Substitutions in a minibinder against a Paenibacillus iron-sulfur cluster biosynthesis protein

The target is an iron-sulfur cluster biosynthesis family protein from Paenibacillus.

Target sequence: MRITLDQQAKDIITKKIGDHPGQVRLLYDTEGCGCYGITSFQIINQPDPTDVPIENESFPFWVDPQRAVFYEEQLRLKGDPLDGSFRLEGDSQLYGQNVKLNDIRGN

The site is built mostly from loops, which supply Thr30, Cys35, Tyr36, Arg67, Glu72, Gln93 and Tyr95, among others. A strand contributes Tyr28, and a helical segment carries Val69 and Phe70. The binder is a helical minibinder of 69 residues.

Starting sequence: SNKSFDEKVADFMFEQLAKIKNGEISFEEAERRIREFVKRQGGDEEQFDKIFNPHRPIFERIEKERRAQ

Predicted complex (target, then binder):
């Protein structure tokens, strides 16, 4: 599984991580909405023990392998410079249009 | 631990999706199993439709990828 970032996505994530070490987690969250999941990203201190890496040239990316089956093998993450959200897509599907990046390192 | 109805259904659904990817079952069989599981957890057909219909394109993609192998 690989995720490719455009320059805007790199800039947004770099700015959000800031001067403290951080890693990125892809989340398919089925909690809270009931019947379907929502894609989001988290900035984390370290991955869960069972997380697997997503190949990426810019940042350490992680995903729960049980949820990874939802996504295509090749993903593209495109940043929106106006609001700092993301578009996550593959060749076959759009996985999210206003995907959020939530920093949970202080939680 | 008390998993919610939504957590239980999501876990089961992703297990079936992995089985489609592995060639163990068809999309049609996975749909049947998930519908039955929803009912056993106390859900109805409307709840099944709300859970499963948004995921139909993903199931179809995985089956198509499996057949291309």
């Amino acid at each position: 599984m690989r995720i490719t970032l455009d320059q805007q996505a790199k800039d947004i994530i770099t700015k959000k991580i800031g001067d403290h070490p951080g890693q990125v987690r892809l989340l398919y969250d089925t909690e809270g909405c009931g019947c379907y999941g929502i894609t989001s990203f988290q900035i984390i201190n370290q991955p869960d023990p069972t997380d697997v890496p997503i190949e990426n040239e810019s940042f350490p990316f992680w995903v729960d392998p049980q949820r990874a089956v939802f996504y295509e093998e090749q993903l593209r993450l495109k940043g929106d410079p106006l609001d700092g959200s993301f578009r996550l897509e593959g060749d076959s599907q759009l996985y999210g249009q206003n995907v959020k990046l939530n920093d949970i390192r202080g939680n | 631990s008390n998993k919610s109805f939504d957590e239980k259904v999501a876990d089961f659904m992703f297990e079936q999706l992995a089985k489609i990817k592995n060639g163990e079952i068809s999309f049609e069989e996975a749909e049947r199993r998930i519908r039955e599981f929803v009912k056993r957890q106390g859900g109805d057909e409307e709840q099944f439709d709300k859970i499963f219909n948004p995921h139909r394109p993903i199931f179809e993609r995985i089956e198509k990828e499996r057949r291309a192998q």

All structures and changes in binding described here are computed predictions, and none has been measured. Each variant is made from, and compared with, the best design so far, called the reference. Substitutions are always in the binder.

1. The Phe14→Asn variant, set against the starting design, is predicted to bind more weakly. This exchanges a large aromatic ring on helix 1 for a small polar amide, giving up hydrophobic surface. Neither design can be placed reliably on the target, so there are no contacts to explain the difference. The starting design remains the reference.

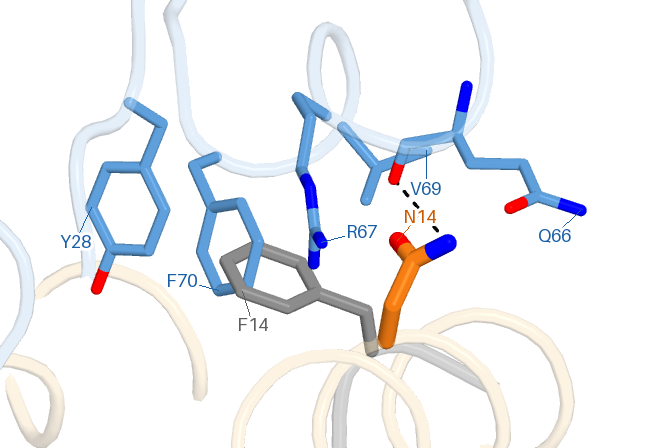
Phe14→Asn, with the old side chain in gray, the new one in orange, and target residues Tyr28, Gln66, Arg67, Val69 and Phe70 in blue. These views use one predicted model apiece and draw its polar contacts as dashes; the discussion ignores those that don't recur across predictions.

2. The verdict on Asp6→Glu is improved predicted binding. Where the starting design has no dependable placement, this variant settles on the target, with Glu6 on helix 1 just grazing the target's Thr30. So light a contact hardly explains the gain. Glutamate keeps the charge, reaches further and generally suits a helix better than aspartate, which may be part of the reason. This variant becomes the reference.

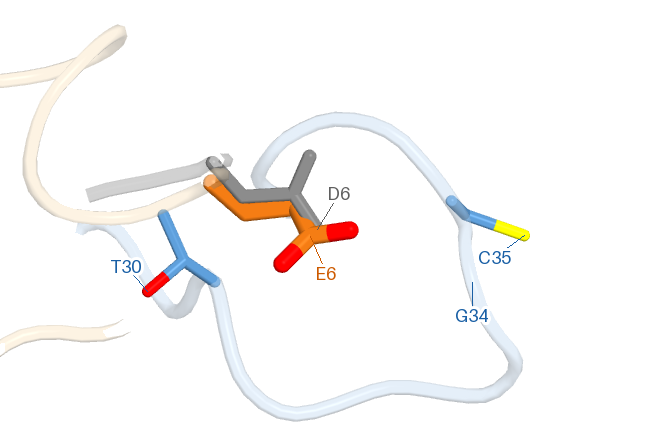
Asp6→Glu, shown with target residues Thr30, Gly34 and Cys35.

3. Next is the Ile58→Val variant, which is modelled as an equivalent binder. Ile58, on helix 3, lies against the target's Phe70, Gln93 and Tyr95, whereas valine, one carbon smaller, keeps only Phe70. The target's Gln93 also loses its hydrogen bond to the backbone of binder Pro57 and its packing with binder Arg61. In this setting those contacts appear to be dispensable. The reference keeps Ile58.

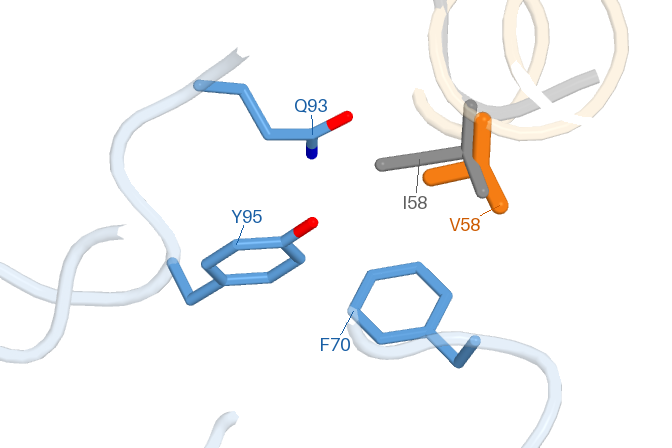
Ile58→Val, shown with target residues Phe70, Gln93 and Tyr95.

4. For Arg61→Lys, the predicted outcome is a loss of affinity. From helix 3, Arg61 hydrogen bonds to the target's Phe70 backbone and to Gln93 and Tyr95, while resting against Glu72 and Gln93. With lysine, the binder's position becomes uncertain. Positive charge alone is apparently not enough to reproduce what the flat guanidinium group does here, though the lost hydrogen bonds need not be the whole cause. Arg61 stays.

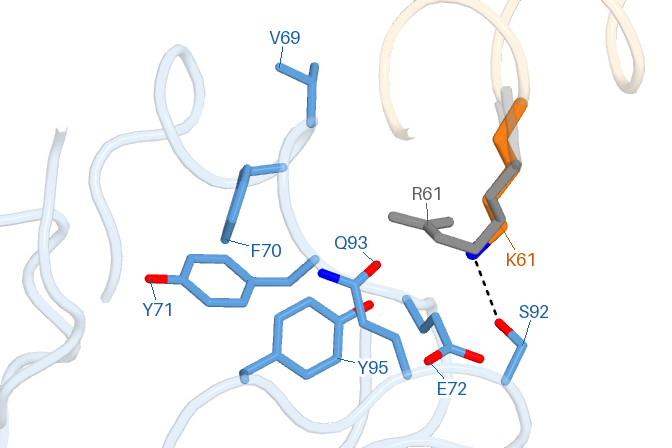
Arg61→Lys among target residues including Phe70, Glu72, Gln93 and Tyr95.

5. Compared with the reference, the Asp11→Glu variant is expected to bind more weakly. Asp11, on helix 1, forms a salt bridge with the target's Arg67, and the glutamate variant has no well-defined docking. Since the charge is the same, the likely problem is geometry: an extra methylene may carry the carboxylate past the spot where it pairs well. Asp11 is retained.

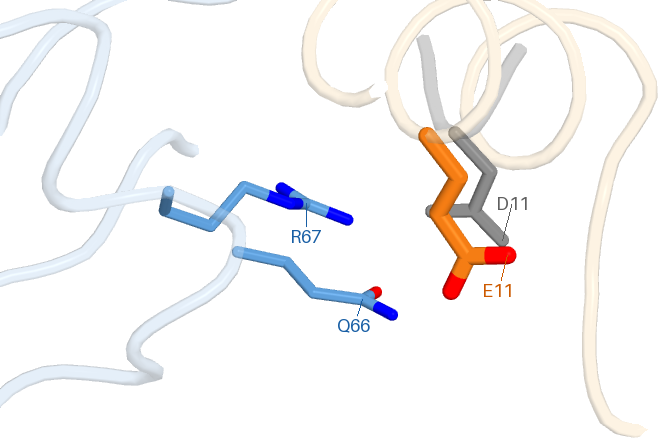
Asp11→Glu, shown with target residues Gln66 and Arg67.

6. The verdict on Asp11→Leu is sharply reduced predicted binding. Leucine is branched like aspartate but offers the target's Arg67 no charge to pair with, and the complex is no longer modelled reliably. Taken with the glutamate result, this suggests that the position needs both a negative charge and a short reach. The reference is unchanged.

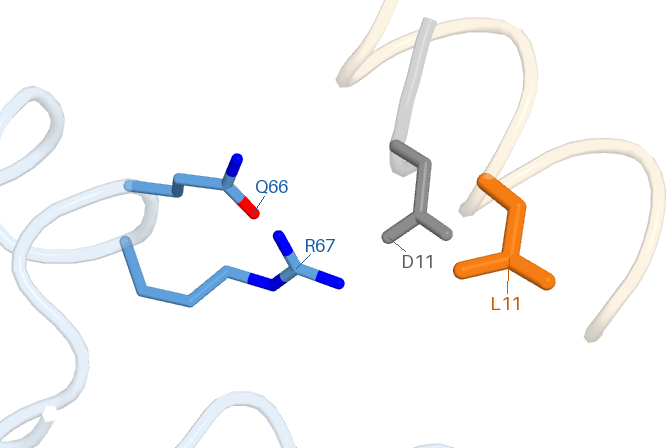
Asp11→Leu, shown with target residues Gln66 and Arg67.

7. The Phe14→Leu variant comes out as an impaired binder in the prediction. In the reference, the Phe14 ring nestles among the target's Tyr28, Arg67, Val69 and Phe70. Leucine is still hydrophobic, yet no convincing bound arrangement remains. A smaller, branched side chain probably cannot fill this partly aromatic patch as a broad, flat ring does. Phe14 is kept.

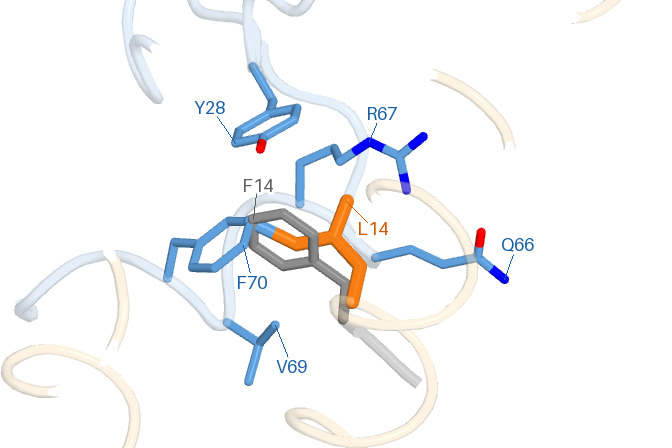
Phe14→Leu among target residues Tyr28, Gln66, Arg67, Val69 and Phe70.

8. For Glu7→Asp, the computed outcome is essentially no change in affinity. Glu7, on helix 1, only brushes the target's Thr30, while the shorter aspartate makes a hydrogen bond to it. Such a bond may bring little net benefit when both partners could bond to water instead. The substitution is not carried forward.

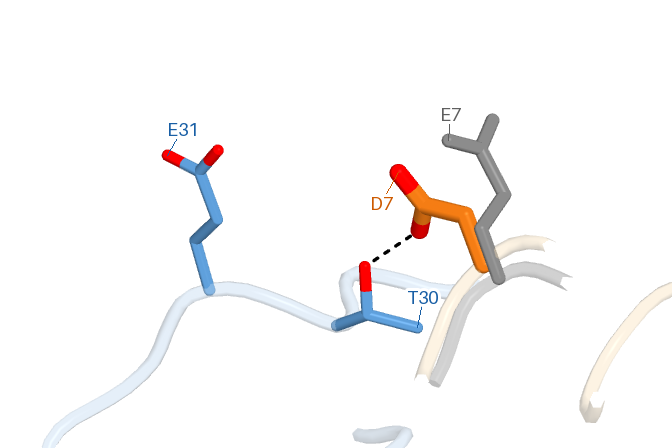
Glu7→Asp, shown with target residues Thr30 and Glu31.

9. Against the reference, the Met13→Ser variant is predicted to bind less tightly. Met13, on helix 1, makes only glancing contact with the target's Tyr28, but with serine the binder has no secure placement. That contact seems too slight to account for the loss. Methionine may instead support the binder's own fold, where a small polar residue of lower helix propensity would serve less well. Met13 stays.

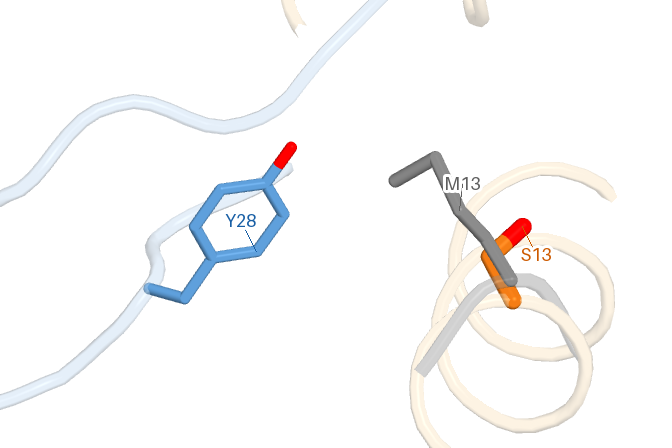
Met13→Ser, shown with target residue Tyr28.

10. The verdict on Arg61→Asn is that predicted binding is about unchanged. Asparagine gives up the arginine's hydrogen bonds and merely skims the target's Ser92 and Gln93. Elsewhere, binder Phe59 comes to rest on target Phe70, while binder Ile62 leaves target Val69. This repacking may compensate, so the arginine's network is evidently not the only workable arrangement. The reference keeps Arg61.

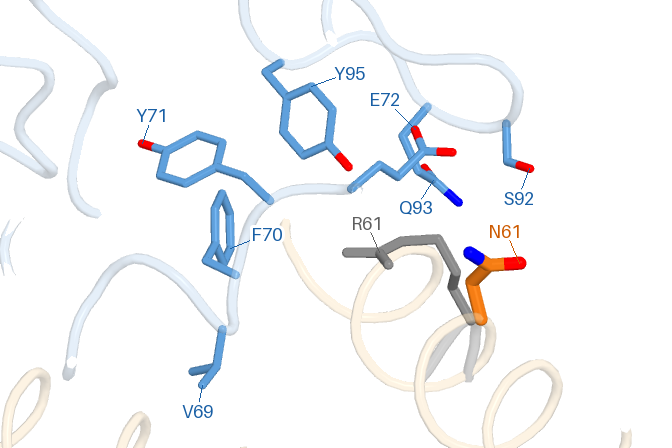
Arg61→Asn among target residues including Val69, Phe70, Ser92 and Gln93.

11. The Ala18→Ser variant is computed to be an equivalent binder. Both side chains, on helix 1, lie only just within reach of the target's Val69. The position seems to be at the rim of the interface, where an added hydroxyl neither finds a partner nor gets in the way. Ala18 is retained.

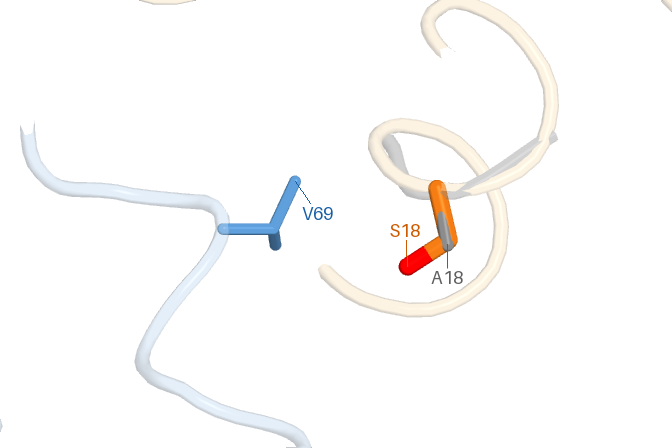
Ala18→Ser, shown with target residue Val69.

12. For Phe14→Asn, now made in the reference carrying Glu6, the predicted outcome is a large loss of affinity. This time we can see what is given up: the ring's packing against the target's Tyr28, Arg67, Val69 and Phe70. The variant cannot be docked with any certainty. A small amide presumably leaves that surface poorly covered and is costly to strip of water. Phe14 stays.

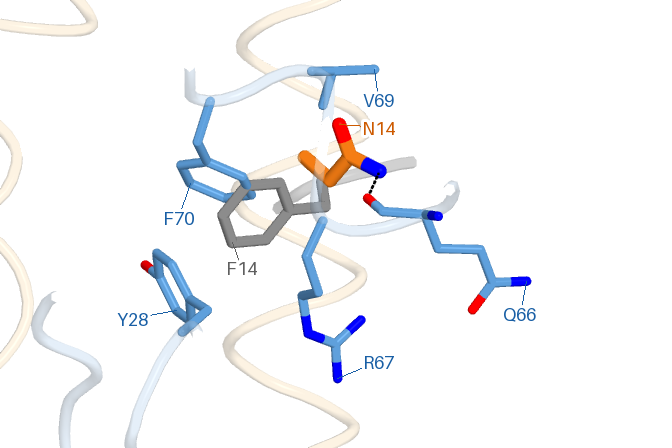
Phe14→Asn among target residues Tyr28, Gln66, Arg67, Val69 and Phe70.

13. Relative to the reference, the Ile62→Arg variant is expected to bind more weakly. Ile62, on helix 3, makes a hydrophobic contact with the target's Val69, and arginine leaves the binding mode unresolved. A long, charged side chain is probably a poor partner for valine, and it also puts another positive charge beside the binder's Arg61. The substitution is dropped.

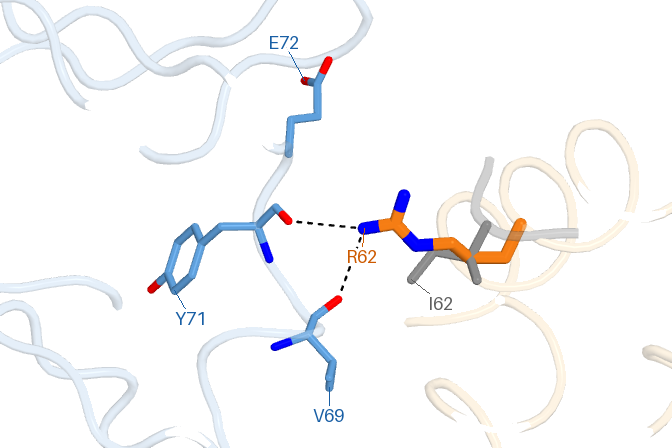
Ile62→Arg, shown with target residues Val69, Tyr71 and Glu72.

14. The verdict on Arg61→Glu is greatly reduced predicted binding. The variant has no trustworthy placement of its own, but the arginine it replaces lies against the target's Glu72 and hydrogen bonds to the Phe70 backbone. A carboxylate there would face a like charge and have no hydrogen to donate. Repulsion would explain why glutamate fares so badly when neutral asparagine is tolerated. Arg61 remains.

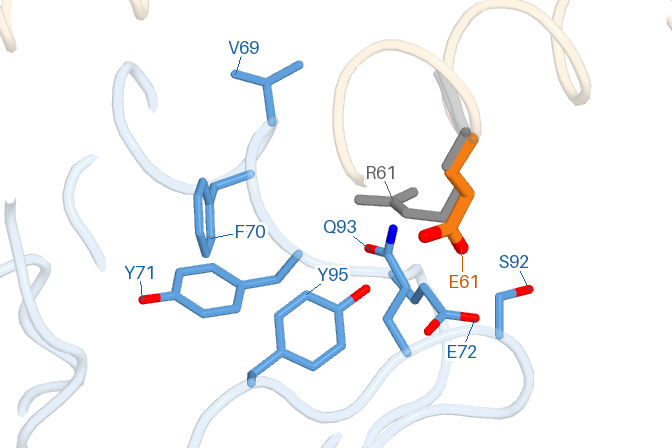
Arg61→Glu, with the variant laid onto the reference's pose, among target residues including Phe70, Glu72, Gln93 and Tyr95.

15. The Ile62→Leu variant is modelled as an improved binder. Leucine sits against the target's Val69 as isoleucine does, but the neighbouring contacts change. Binder Arg61 gains a hydrogen bond to the Val69 backbone and lets go of target Gln93, which also loses its bond to the backbone of binder Pro57. Moving the side-chain branch outward may let helix 3 seat better on Val69. This variant, Asp6→Glu + Ile62→Leu, becomes the reference.

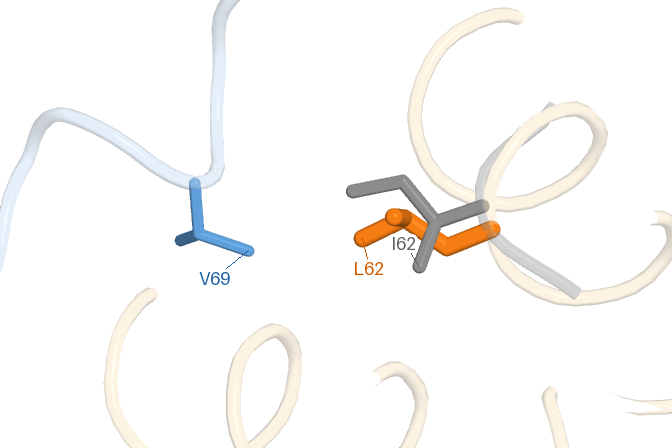
Ile62→Leu, shown with target residue Val69.

16. For Phe14→Met, the computed outcome is a large loss of affinity. The ring's contacts with the target's Tyr28, Arg67, Val69 and Phe70 give way to an ill-defined complex. Methionine is sizeable and nonpolar, but flexible and not aromatic. Together with leucine and asparagine, it points to a need for the ring's shape as well as its hydrophobicity. Phe14 is kept.

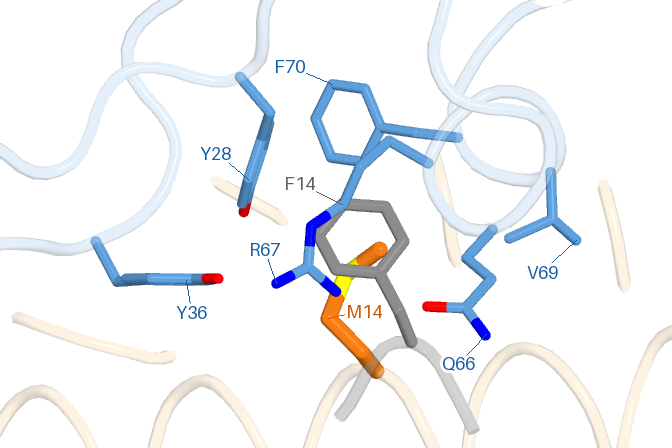
Phe14→Met among target residues including Tyr28, Tyr36, Arg67, Val69 and Phe70.

17. The Ile58→Val variant, this time versus the reference carrying Leu62, is predicted to bind much more tightly. Valine again keeps the target's Phe70 and gives up isoleucine's packing with Gln93 and Tyr95. Now, however, its backbone hydrogen bonds to Gln93, and binder Pro57 rests against that same residue. The substitution is neutral alongside Ile62, so its benefit depends on Leu62, a helical turn away. Perhaps the smaller side chain lets the reseated helix approach the Gln93 loop. This variant becomes the reference.

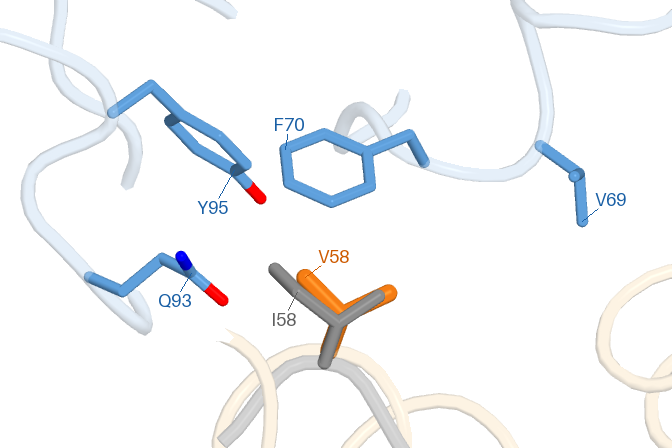
Ile58→Val, shown with target residues Val69, Phe70, Gln93 and Tyr95.

18. The verdict on Leu17→Phe is reduced predicted binding. Either side chain reaches from helix 1 to the target's Val69, but the ring brings changes elsewhere. Binder Glu6 and Ile51 pick up target Tyr36, and binder Phe14 picks up Gln66. Meanwhile binder Lys21 loses Val69, Pro54 loses Tyr36, and the Val58 backbone loses its bond to Gln93. The extra bulk seems to nudge the binder into a less favorable fit. Leu17 stays.

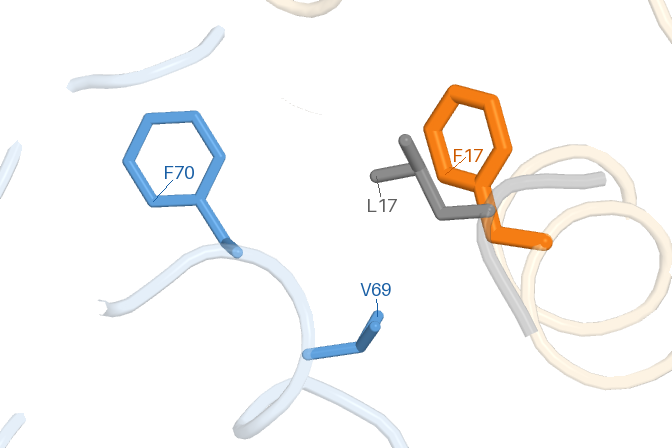
Leu17→Phe, shown with target residues Val69 and Phe70.

The best design overall is variant 17, which carries Asp6→Glu + Ile58→Val + Ile62→Leu. It is predicted to bind far better than the starting design, and its interface is modelled with confidence.

Final sequence: SNKSFEEKVADFMFEQLAKIKNGEISFEEAERRIREFVKRQGGDEEQFDKIFNPHRPVFERLEKERRAQ

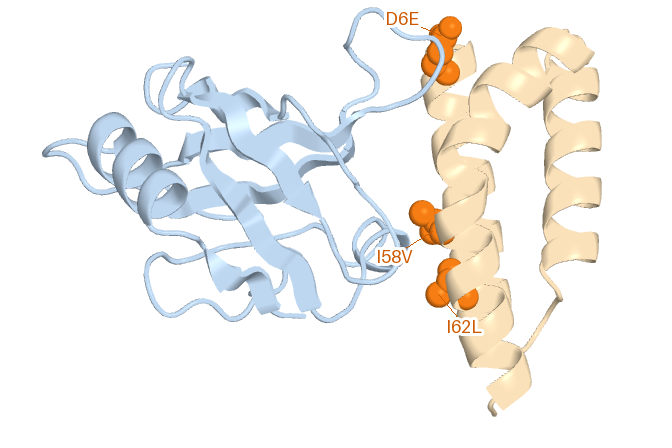
The whole final complex, with the target in pale blue, the binder in pale orange, and the side chains that differ from the start as orange spheres.

The predictions favor a binder that covers the target's Val69 and Phe70 with closely fitted hydrophobic side chains from helices 1 and 3. Phenylalanine is preferred at binder position 14, and leucines at 17 and 62 meet Val69, as does Lys21. Valine at 58 lies on Phe70 and is an advantage once Leu62 is present.

Around that core, the favored polar residues are a short acid at 11 to pair with the target's Arg67, and glutamate at 6, which ends up against target Cys35. Binder Arg61 hydrogen bonds to the backbone of Val69 and Phe70, although asparagine does about as well in the background where it is tried. Binder His55 bonds to target Tyr28, and Pro54 and Pro57 rest on target Tyr36 and Gln93 respectively, but their importance is untested.

The predictions disfavor giving up the ring at 14, lengthening or neutralizing Asp11, and placing serine at 13, phenylalanine at 17, arginine at 62, or lysine and especially glutamate at 61. The modest changes tried at 7 and 18 matter little. Near Val69 and Phe70, small differences in shape count, and a neutral substitution is worth trying again after its neighbour has changed.